A minibinder against a bacterial acyl-CoA thioesterase

The binder covered a surface of this Pseudomonadota acyl-CoA thioesterase made up of an exposed strand, the face of the sheet beside it, a short helical stretch and an adjoining loop. The surface offered backbone hydrogen-bonding groups, hydrophobic patches and several charged side chains.

Target sequence: MKEPAIRTRAMPKDTNSAGDIWGGWLLAQMDLAGEAAARERTRCRVVTVAVDAMEFLRPVKVGDVVSFYADVVEEGRTSLIVEVRAIANSEDSGIKHRVTEGRFTFVAIGPDGSPQKVDPGQRR

Starting binder, 87 residues: MSRPFFLPDGRVVYVVRYVDADGRRKVGYLFAPPESQARLERRLGRALEEATGSRIVELSLEPLENAPLEPASSDRAARRAFAAVAA

In silico complex, binder last:
Amino acid sequence: MKEPAIRTRAMPKDTNSAGDIWGGWLLAQMDLAGEAAARERTRCRVVTVAVDAMEFLRPVKVGDVVSFYADVVEEGRTSLIVEVRAIANSEDSGIKHRVTEGRFTFVAIGPDGSPQKVDPGQRR
Amino acid sequence: MSRPFFLPDGRVVYVVRYVDADGRRKVGYLFAPPESQARLERRLGRALEEATGSRIVELSLEPLENAPLEPASSDRAARRAFAAVAA
């Protein structure tokens, strides 16, 4: 099993007014995980521009330890698509569950902030 | 009470909802620097029409709020349009 890009615990401060873990928190963690994978693949600065193919499979509860896995699934001239999956380890049961999956589109950017080509010589 | 979502670098995440000429409803997430929402909607509407080759009948943007994430289907045209306005 590969290592997650991020592993963190959902905390009470991360809840919305209903006491549920806030969707924005989850998306922010997924974005950081995807950025790490995209940056590692390209050795470029990257910025997220879009998310699609988003599925919400199960809610995250306070106390869950959530692992975020990121895989580059498509690479274009200046962009990458990274599939990010969130897996929660339930505090109550200790059983792991898929929580959310989504596809994040990143654009590689140069020093001036404009898109730049993903150079094959920079890949690993 | 709603809680606006901002990335550490100050960008805003928008839930984008639109309807194409065939009446199909689409949802996607746009990451963009803050700007006038009316201006962003105009820029995005043009980009979506260019990317889809179709008239966009309805378009709305909403900054992500304190709500559950909603499903979004795969949408290659939206990816192109979103990238064009986010840059």

All structures and outcomes described here were computed, and none was measured in an experiment.

At the start, binder Y29 and F31, on strand 2, paired through their backbones with target V51 and V49. Binder A72 and S73, in a loop, continued the pairing along target A53 and M54. The binder's helix 2 lay across the sheet, forming salt bridges from R76 to target E74 and from R79 to target D52. Each candidate carried mutations in the binder and was compared with the running best.

(1) Y29L+N66S was far inferior by the score. Binder Y29 had rested against target V51 and M54, while N66, in a loop, only grazed target W22. The model could no longer place the binder reliably. Losing the broad aromatic ring was the likelier cause, although the mutations were not tested separately.

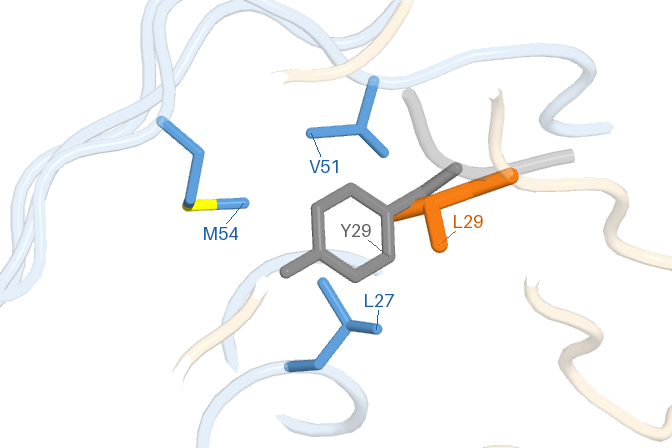
Y29L beside target L27, V51 and M54, with the old side chain gray, the new one orange and target residues blue. Dashes in these pictures mark polar contacts in a single prediction; the text counts only contacts that most of the models share.

(2) R79H+A86Y, both in helix 2, brought a large predicted loss. Histidine hydrogen-bonded to target D52 and T105 but gave up arginine's salt bridge to D52 and its packing against target I81. Tyrosine at 86 reached target V47 as well as V49. A shorter, mostly neutral histidine may have been a poor partner for the aspartate, or the tyrosine too bulky.

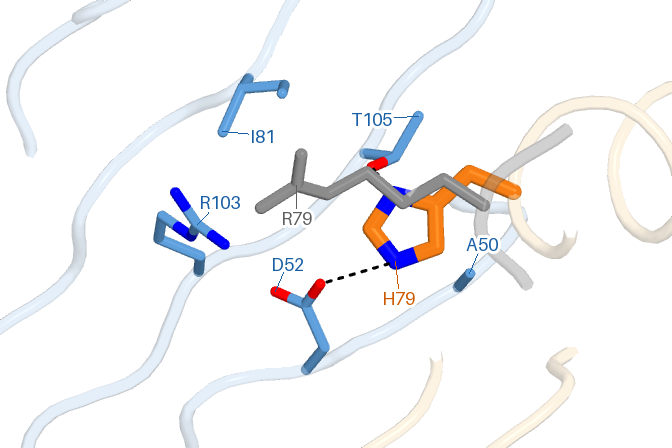
R79H among target D52, I81, R103 and T105.

(3) Y29M+L30F made the binder much less likely to bind, by the model. Flexible methionine replaced the ring against target V51 and M54, and phenylalanine enlarged a strand residue that had scarcely met target V49. No dependable pose emerged, perhaps because strand 2 no longer fitted its partner.

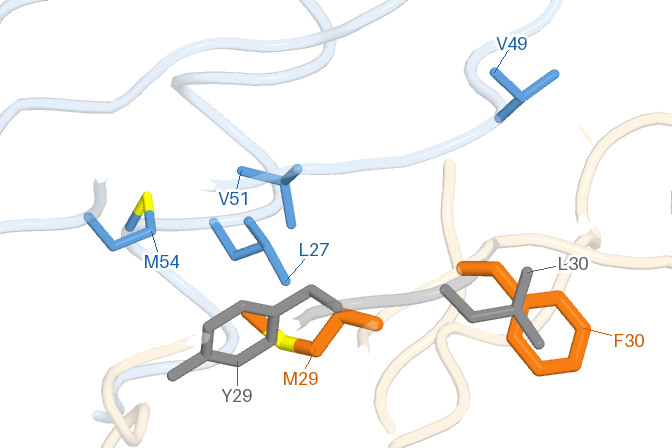
Y29M+L30F near target L27, V49, V51 and M54.

(4) N66D+A83I left the score essentially unchanged. Binder D66 touched target N16 and hydrogen-bonded to target S17, and I83, in helix 2, reached target T105. Binder R79 meanwhile lost its packing against target D52 but also moved clear of the like-charged target R103. The changes may have cancelled, and the starting design remained the running best.

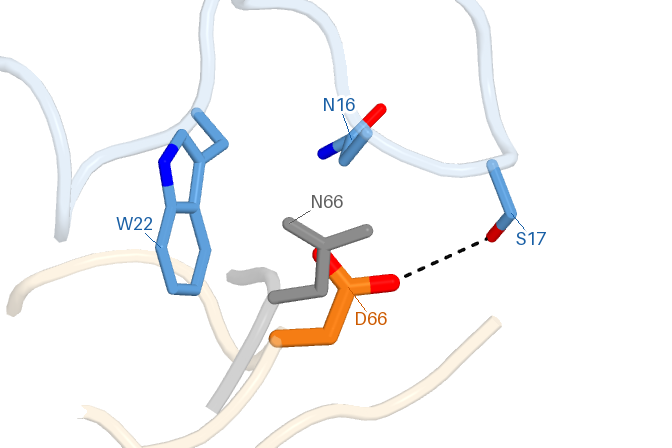
N66D near target N16, S17 and W22.

(5) The predicted effect of L7T+E65D, both in loops, was positive. Binder T7 was as marginal to target D31 as leucine had been, while D65 gained a backbone hydrogen bond to target W22. Elsewhere, binder R11 traded a hydrogen bond to target T48 for packing on V47, A72 settled against target D52, R79 shifted its packing from target D52 to T105, and Y29 left target M54. These scattered changes did not clearly explain the gain. This candidate became the running best.

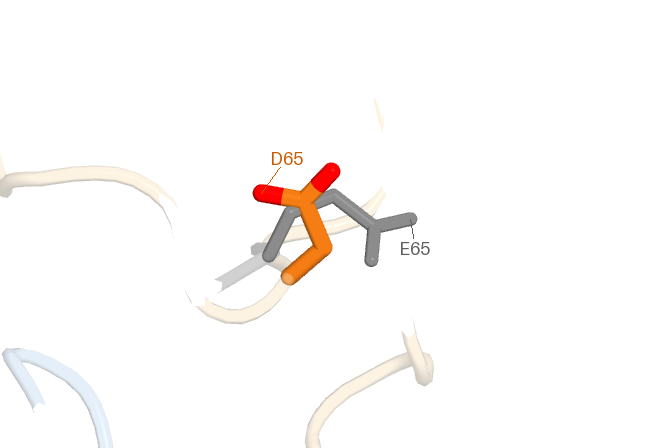
E65D, with no target residue close enough to be drawn.

(6) F31M+S73T produced a large predicted loss. Binder F31 had nestled among target L27, T48, V49 and V51, and S73 had bonded to target A53 through its backbone. The binder's position became uncertain. Threonine retains that backbone group, so suspicion fell mainly on the loss of the ring from its largely hydrophobic seat.

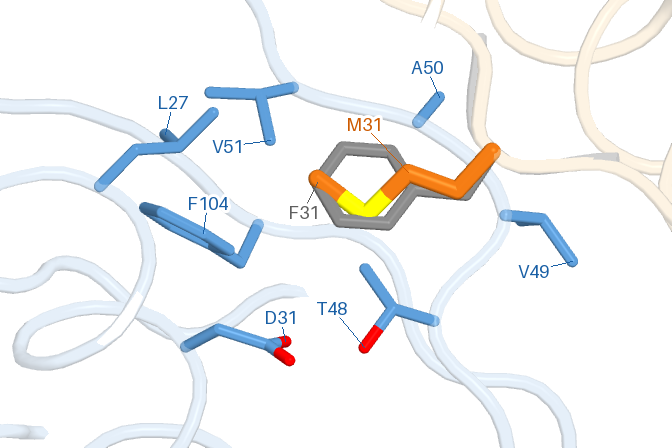
F31M, laid onto the earlier design's pose, among target L27, T48, V49 and V51.

(7) S73T+S74P was superior by the score. Binder T73 kept the backbone bond to target A53, and P74 packed against that residue, which serine had only brushed. Proline may also have stiffened the loop in a shape suited to pairing. Both mutations were carried forward, and the gain came despite the loss of binder D65's bond to target W22.

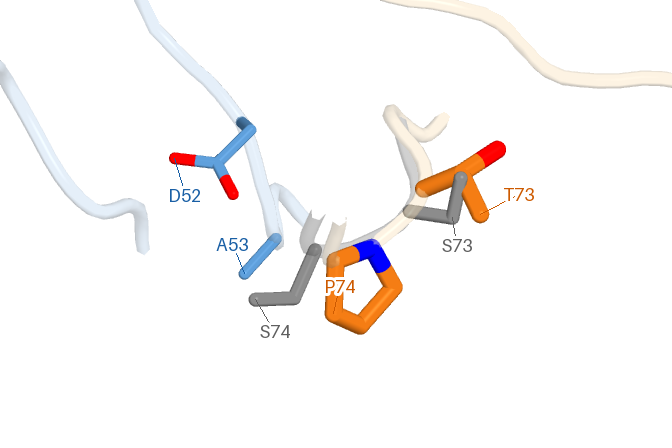
S73T+S74P beside target D52 and A53.

(8) For N66K+A72L, the predicted effect was strongly negative. Binder K66 lay against target W22, and L72 spread over target V51 through M54. However, the backbone bonds from binder positions 72 and 73 to target A53 both disappeared. The larger side chain at 72 probably pried the loop from the strand, a cost that a new salt bridge from binder R79 to target E74 did not offset.

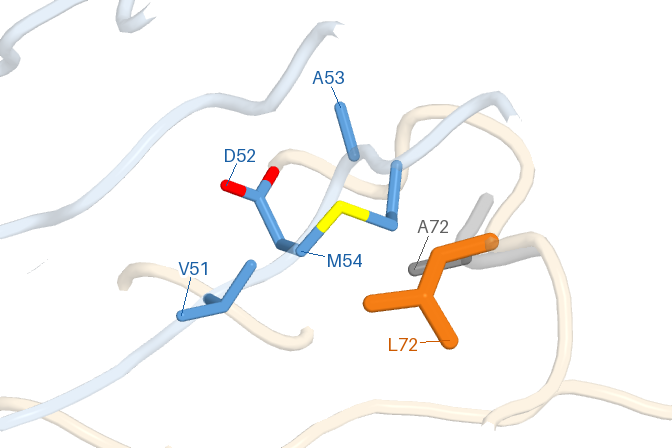
A72L against target V51, D52, A53 and M54.

(9) F31L+T73S scored as far inferior, and the model found no convincing placement. Serine at 73 had already supported the bond to target A53 in earlier designs, which pointed to position 31. Leucine, like methionine, is hydrophobic, but apparently could not replace a flat ring between target L27 and the strand.

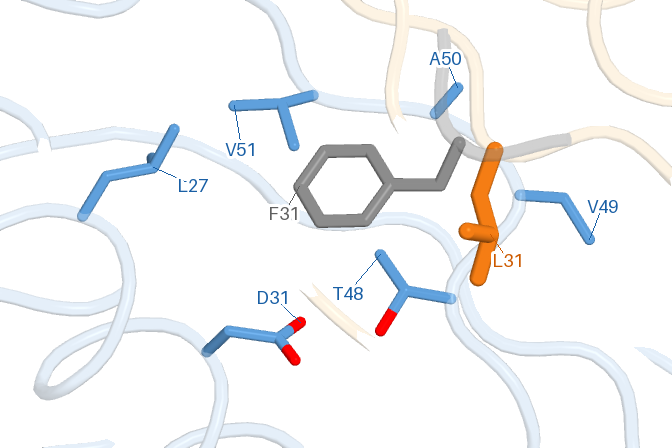
F31L among target L27, T48, V49 and V51.

(10) N66D+A83I, now on a background changed since candidate 4, gave a predicted gain. Binder D66 packed against target W22, and I83 covered both target T105 and V107, whereas alanine had barely reached target V49. Binder R3 also gained a hydrogen bond to the backbone of target T15. Isoleucine plausibly filled space over the sheet, and the pair's value evidently depended on its surroundings. It joined the running best.

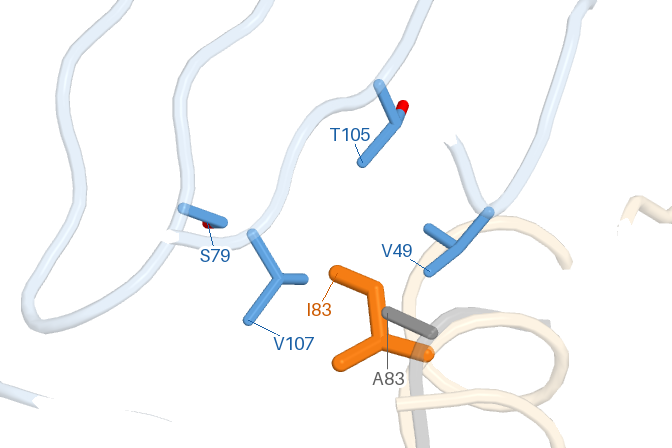
A83I near target V49, S79, T105 and V107.

(11) With E70Y+R79K, the model judged binding much less likely and gave no reliable pose. Binder E70 had been a loop residue at the fringe of target F56, while R79 had paired with target D52 and lain across I81 and T105. Lysine keeps the charge but lacks arginine's flat guanidinium group, which may have mattered, though the added tyrosine could also have been responsible.

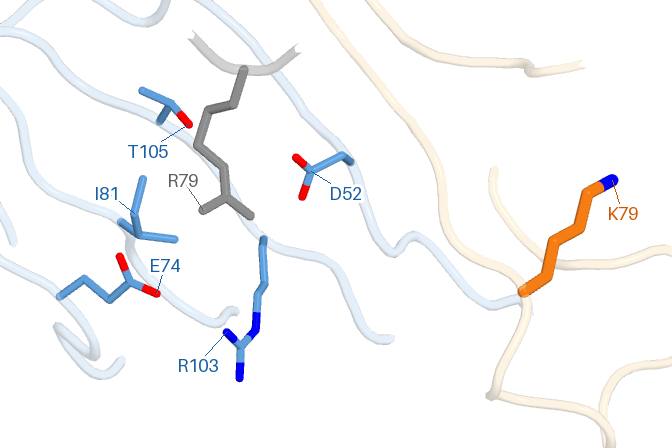
R79K, laid onto the earlier design's pose, near target D52, I81 and T105.

(12) L69F+R76K resulted in a predicted loss. Phenylalanine in the loop kept leucine's contacts with target G23 and F56 and added G24 and L27. Lysine in helix 2, however, lost the salt bridge to target E74. The extra packing either failed to repay that loss or itself crowded the target's helix.

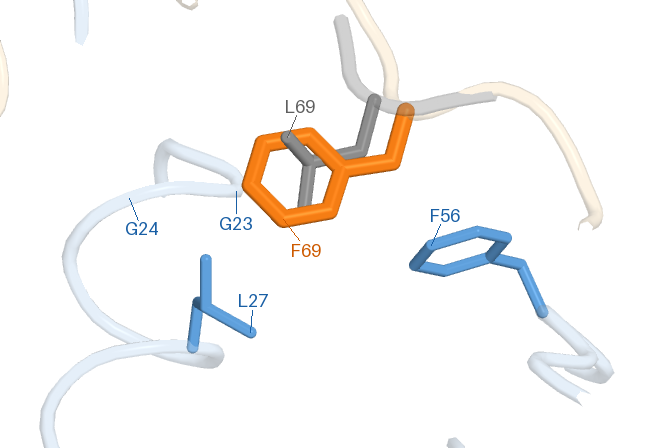
L69F among target G23, G24, L27 and F56.

(13) A72T+D75M was inferior by the score. Binder T72 hydrogen-bonded to the backbone of target A53 and M54, but only the M54 backbone-to-backbone bond survived. Binder M75, in the same loop, gained packing and a backbone hydrogen bond with target D52. Binder P74 lost its contact with target A53, and R3 its bond to target T15. As with leucine, enlarging position 72 appeared to disturb the pairing.

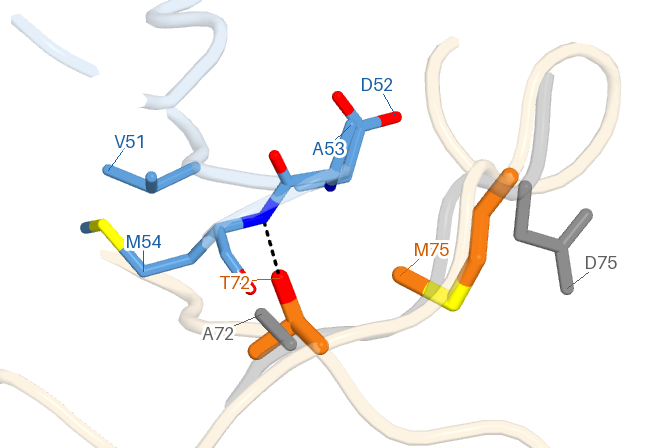
A72T+D75M along target V51, D52, A53 and M54.

(14) L30E+L69K had a strongly negative predicted effect, leaving the binder without a settled position. Both mutations exchanged leucine for a charged residue. Binder L69 had covered target G23 and F56, a nonpolar patch ill suited to lysine. L30 made little contact with the target, so any harm there may have arisen within the binder's own fold.

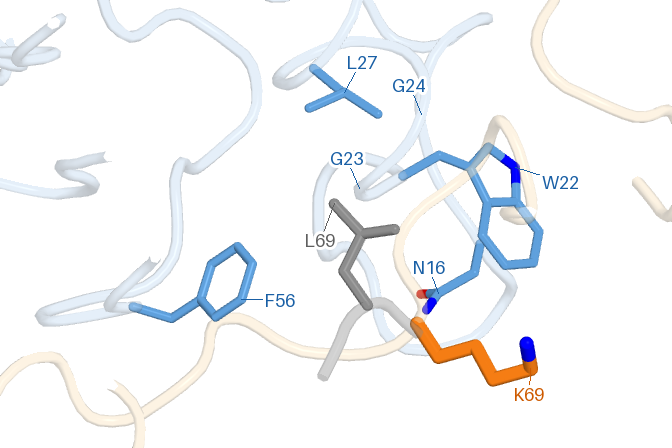
L69K, laid onto the earlier design's pose, near target W22, G23, L27 and F56.

(15) A large predicted loss followed Y29V+L30A. Both side chains shrank, one against target V51 and the other at the margin of target V49, and no trustworthy complex was obtained. Valine generally favors strands, so strand propensity at 29 seemed insufficient, although the alanine may also have weakened the binder's fold.

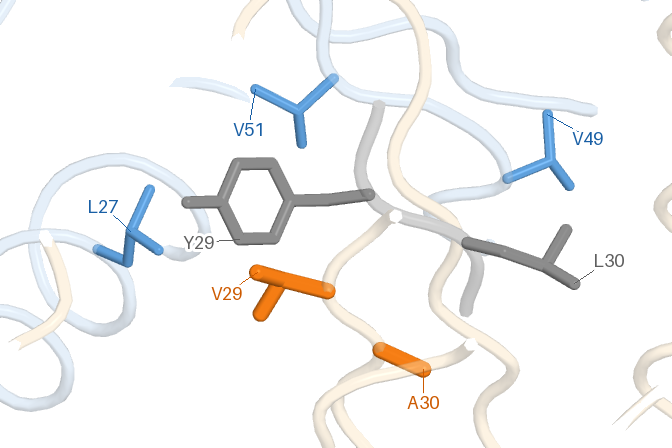
Y29V+L30A near target L27, V49 and V51.

(16) Y29D+A87L was much less likely to bind, by the model. Binder D29 lost both the packing and the backbone bond with target V51, and the terminal L87 lost alanine's contact with target V107. The binder shifted, giving up the R76 salt bridge to target E74 and the R3 contacts with target T15 and W22. A short, charged side chain was probably a poor cover for valine.

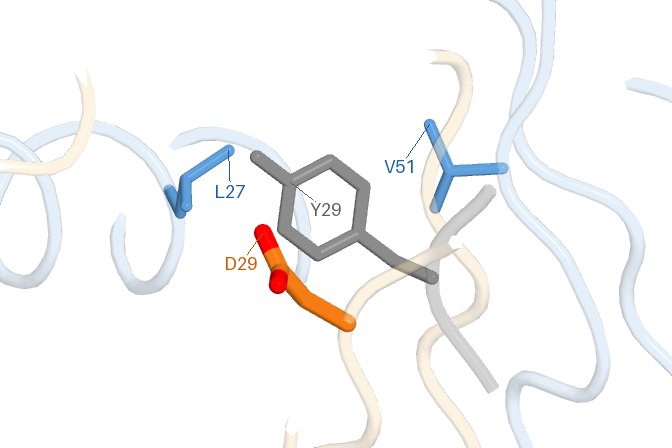
Y29D near target L27 and V51.

(17) By the score, D75F+R76Y was far inferior. Both rings packed against target D52, binder F75 bonded to it through the backbone, and Y76 packed against and hydrogen-bonded to target R103. Yet the salt bridge to target E74 was gone, and binder R3 again lost target T15 and W22. Aromatic contacts seemed a poor substitute for charge pairing on this polar part of the sheet.

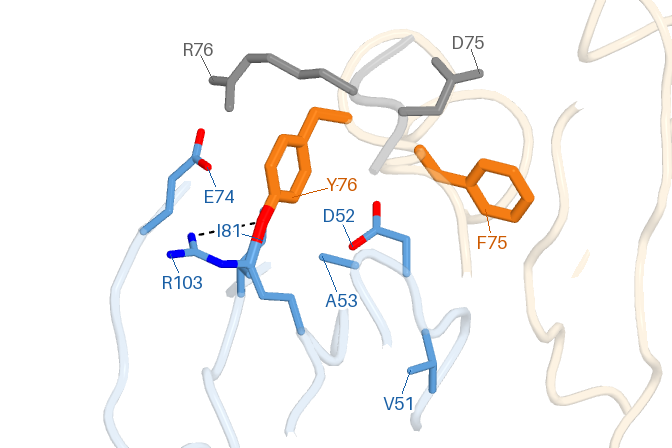
D75F+R76Y near target D52, E74, I81 and R103.

(18) L30Q+A72F led to a large predicted loss, with no credible pose. Alanine at 72 had fitted closely against target D52 and M54, and a phenyl ring probably kept the backbones too far apart to pair. Polar glutamine at 30, beside target V49, may have added to the damage.

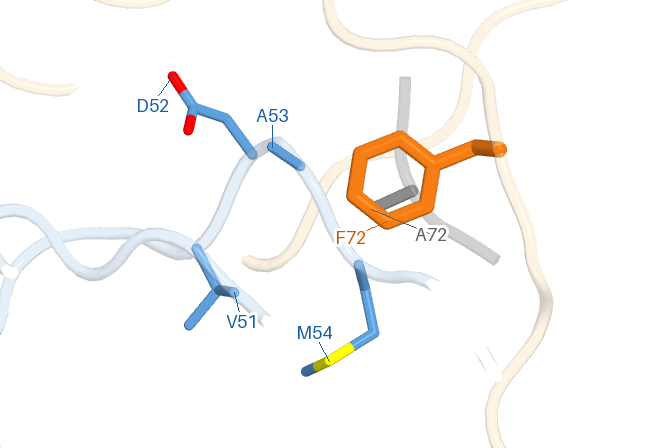
A72F beside target V51, D52, A53 and M54.

(19) The predicted effect of Y29R+L30K was strongly negative. Two positive charges replaced the tyrosine and leucine of strand 2, near target V51 and V49, and the model could not position the binder with confidence. Those valines offered no complementary charge, which likely contributed.

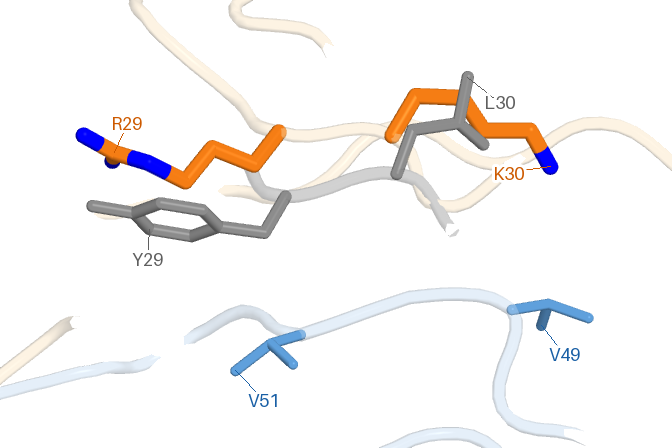
Y29R+L30K, laid onto the earlier design's pose, near target V49 and V51.

The best design overall was candidate 10, carrying L7T+E65D+N66D+S73T+S74P+A83I. It was far superior to the start by the score, and its interface was predicted with confidence.

Final binder: MSRPFFTPDGRVVYVVRYVDADGRRKVGYLFAPPESQARLERRLGRALEEATGSRIVELSLEPLDDAPLEPATPDRAARRAFIAVAA

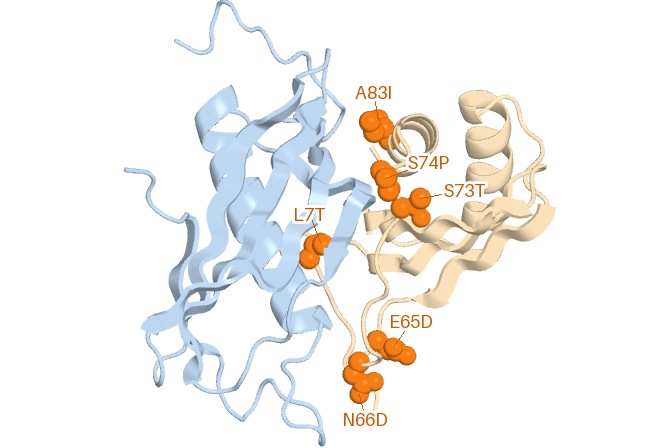
The final complex, with the target pale blue, the binder pale orange and side chains that differ from the start as orange spheres.

The predictions favored a binder that paired its backbone with the target's exposed strand at V49, V51, A53 and M54. Aromatic residues accompanied that pairing, with binder Y29 on target V51 and F31 between target L27 and the strand. Alanine suited binder position 72, where the backbones ran close, followed by T73 and P74 at target A53. Around this core, the model preferred arginines at binder 76 and 79 for target E74 and D52, leucine at 69 for target G23 and F56, and isoleucine at 83 over target T105 and V107, together with D66 against target W22.

Mutations came in pairs, so these assignments remained inferences. The patterns to avoid were nonaromatic residues at binder 29 or 31, replacement of L30, larger side chains at 72, and loss of either helix arginine. Added contacts brought no predicted benefit when they came at the expense of backbone pairing or a salt bridge.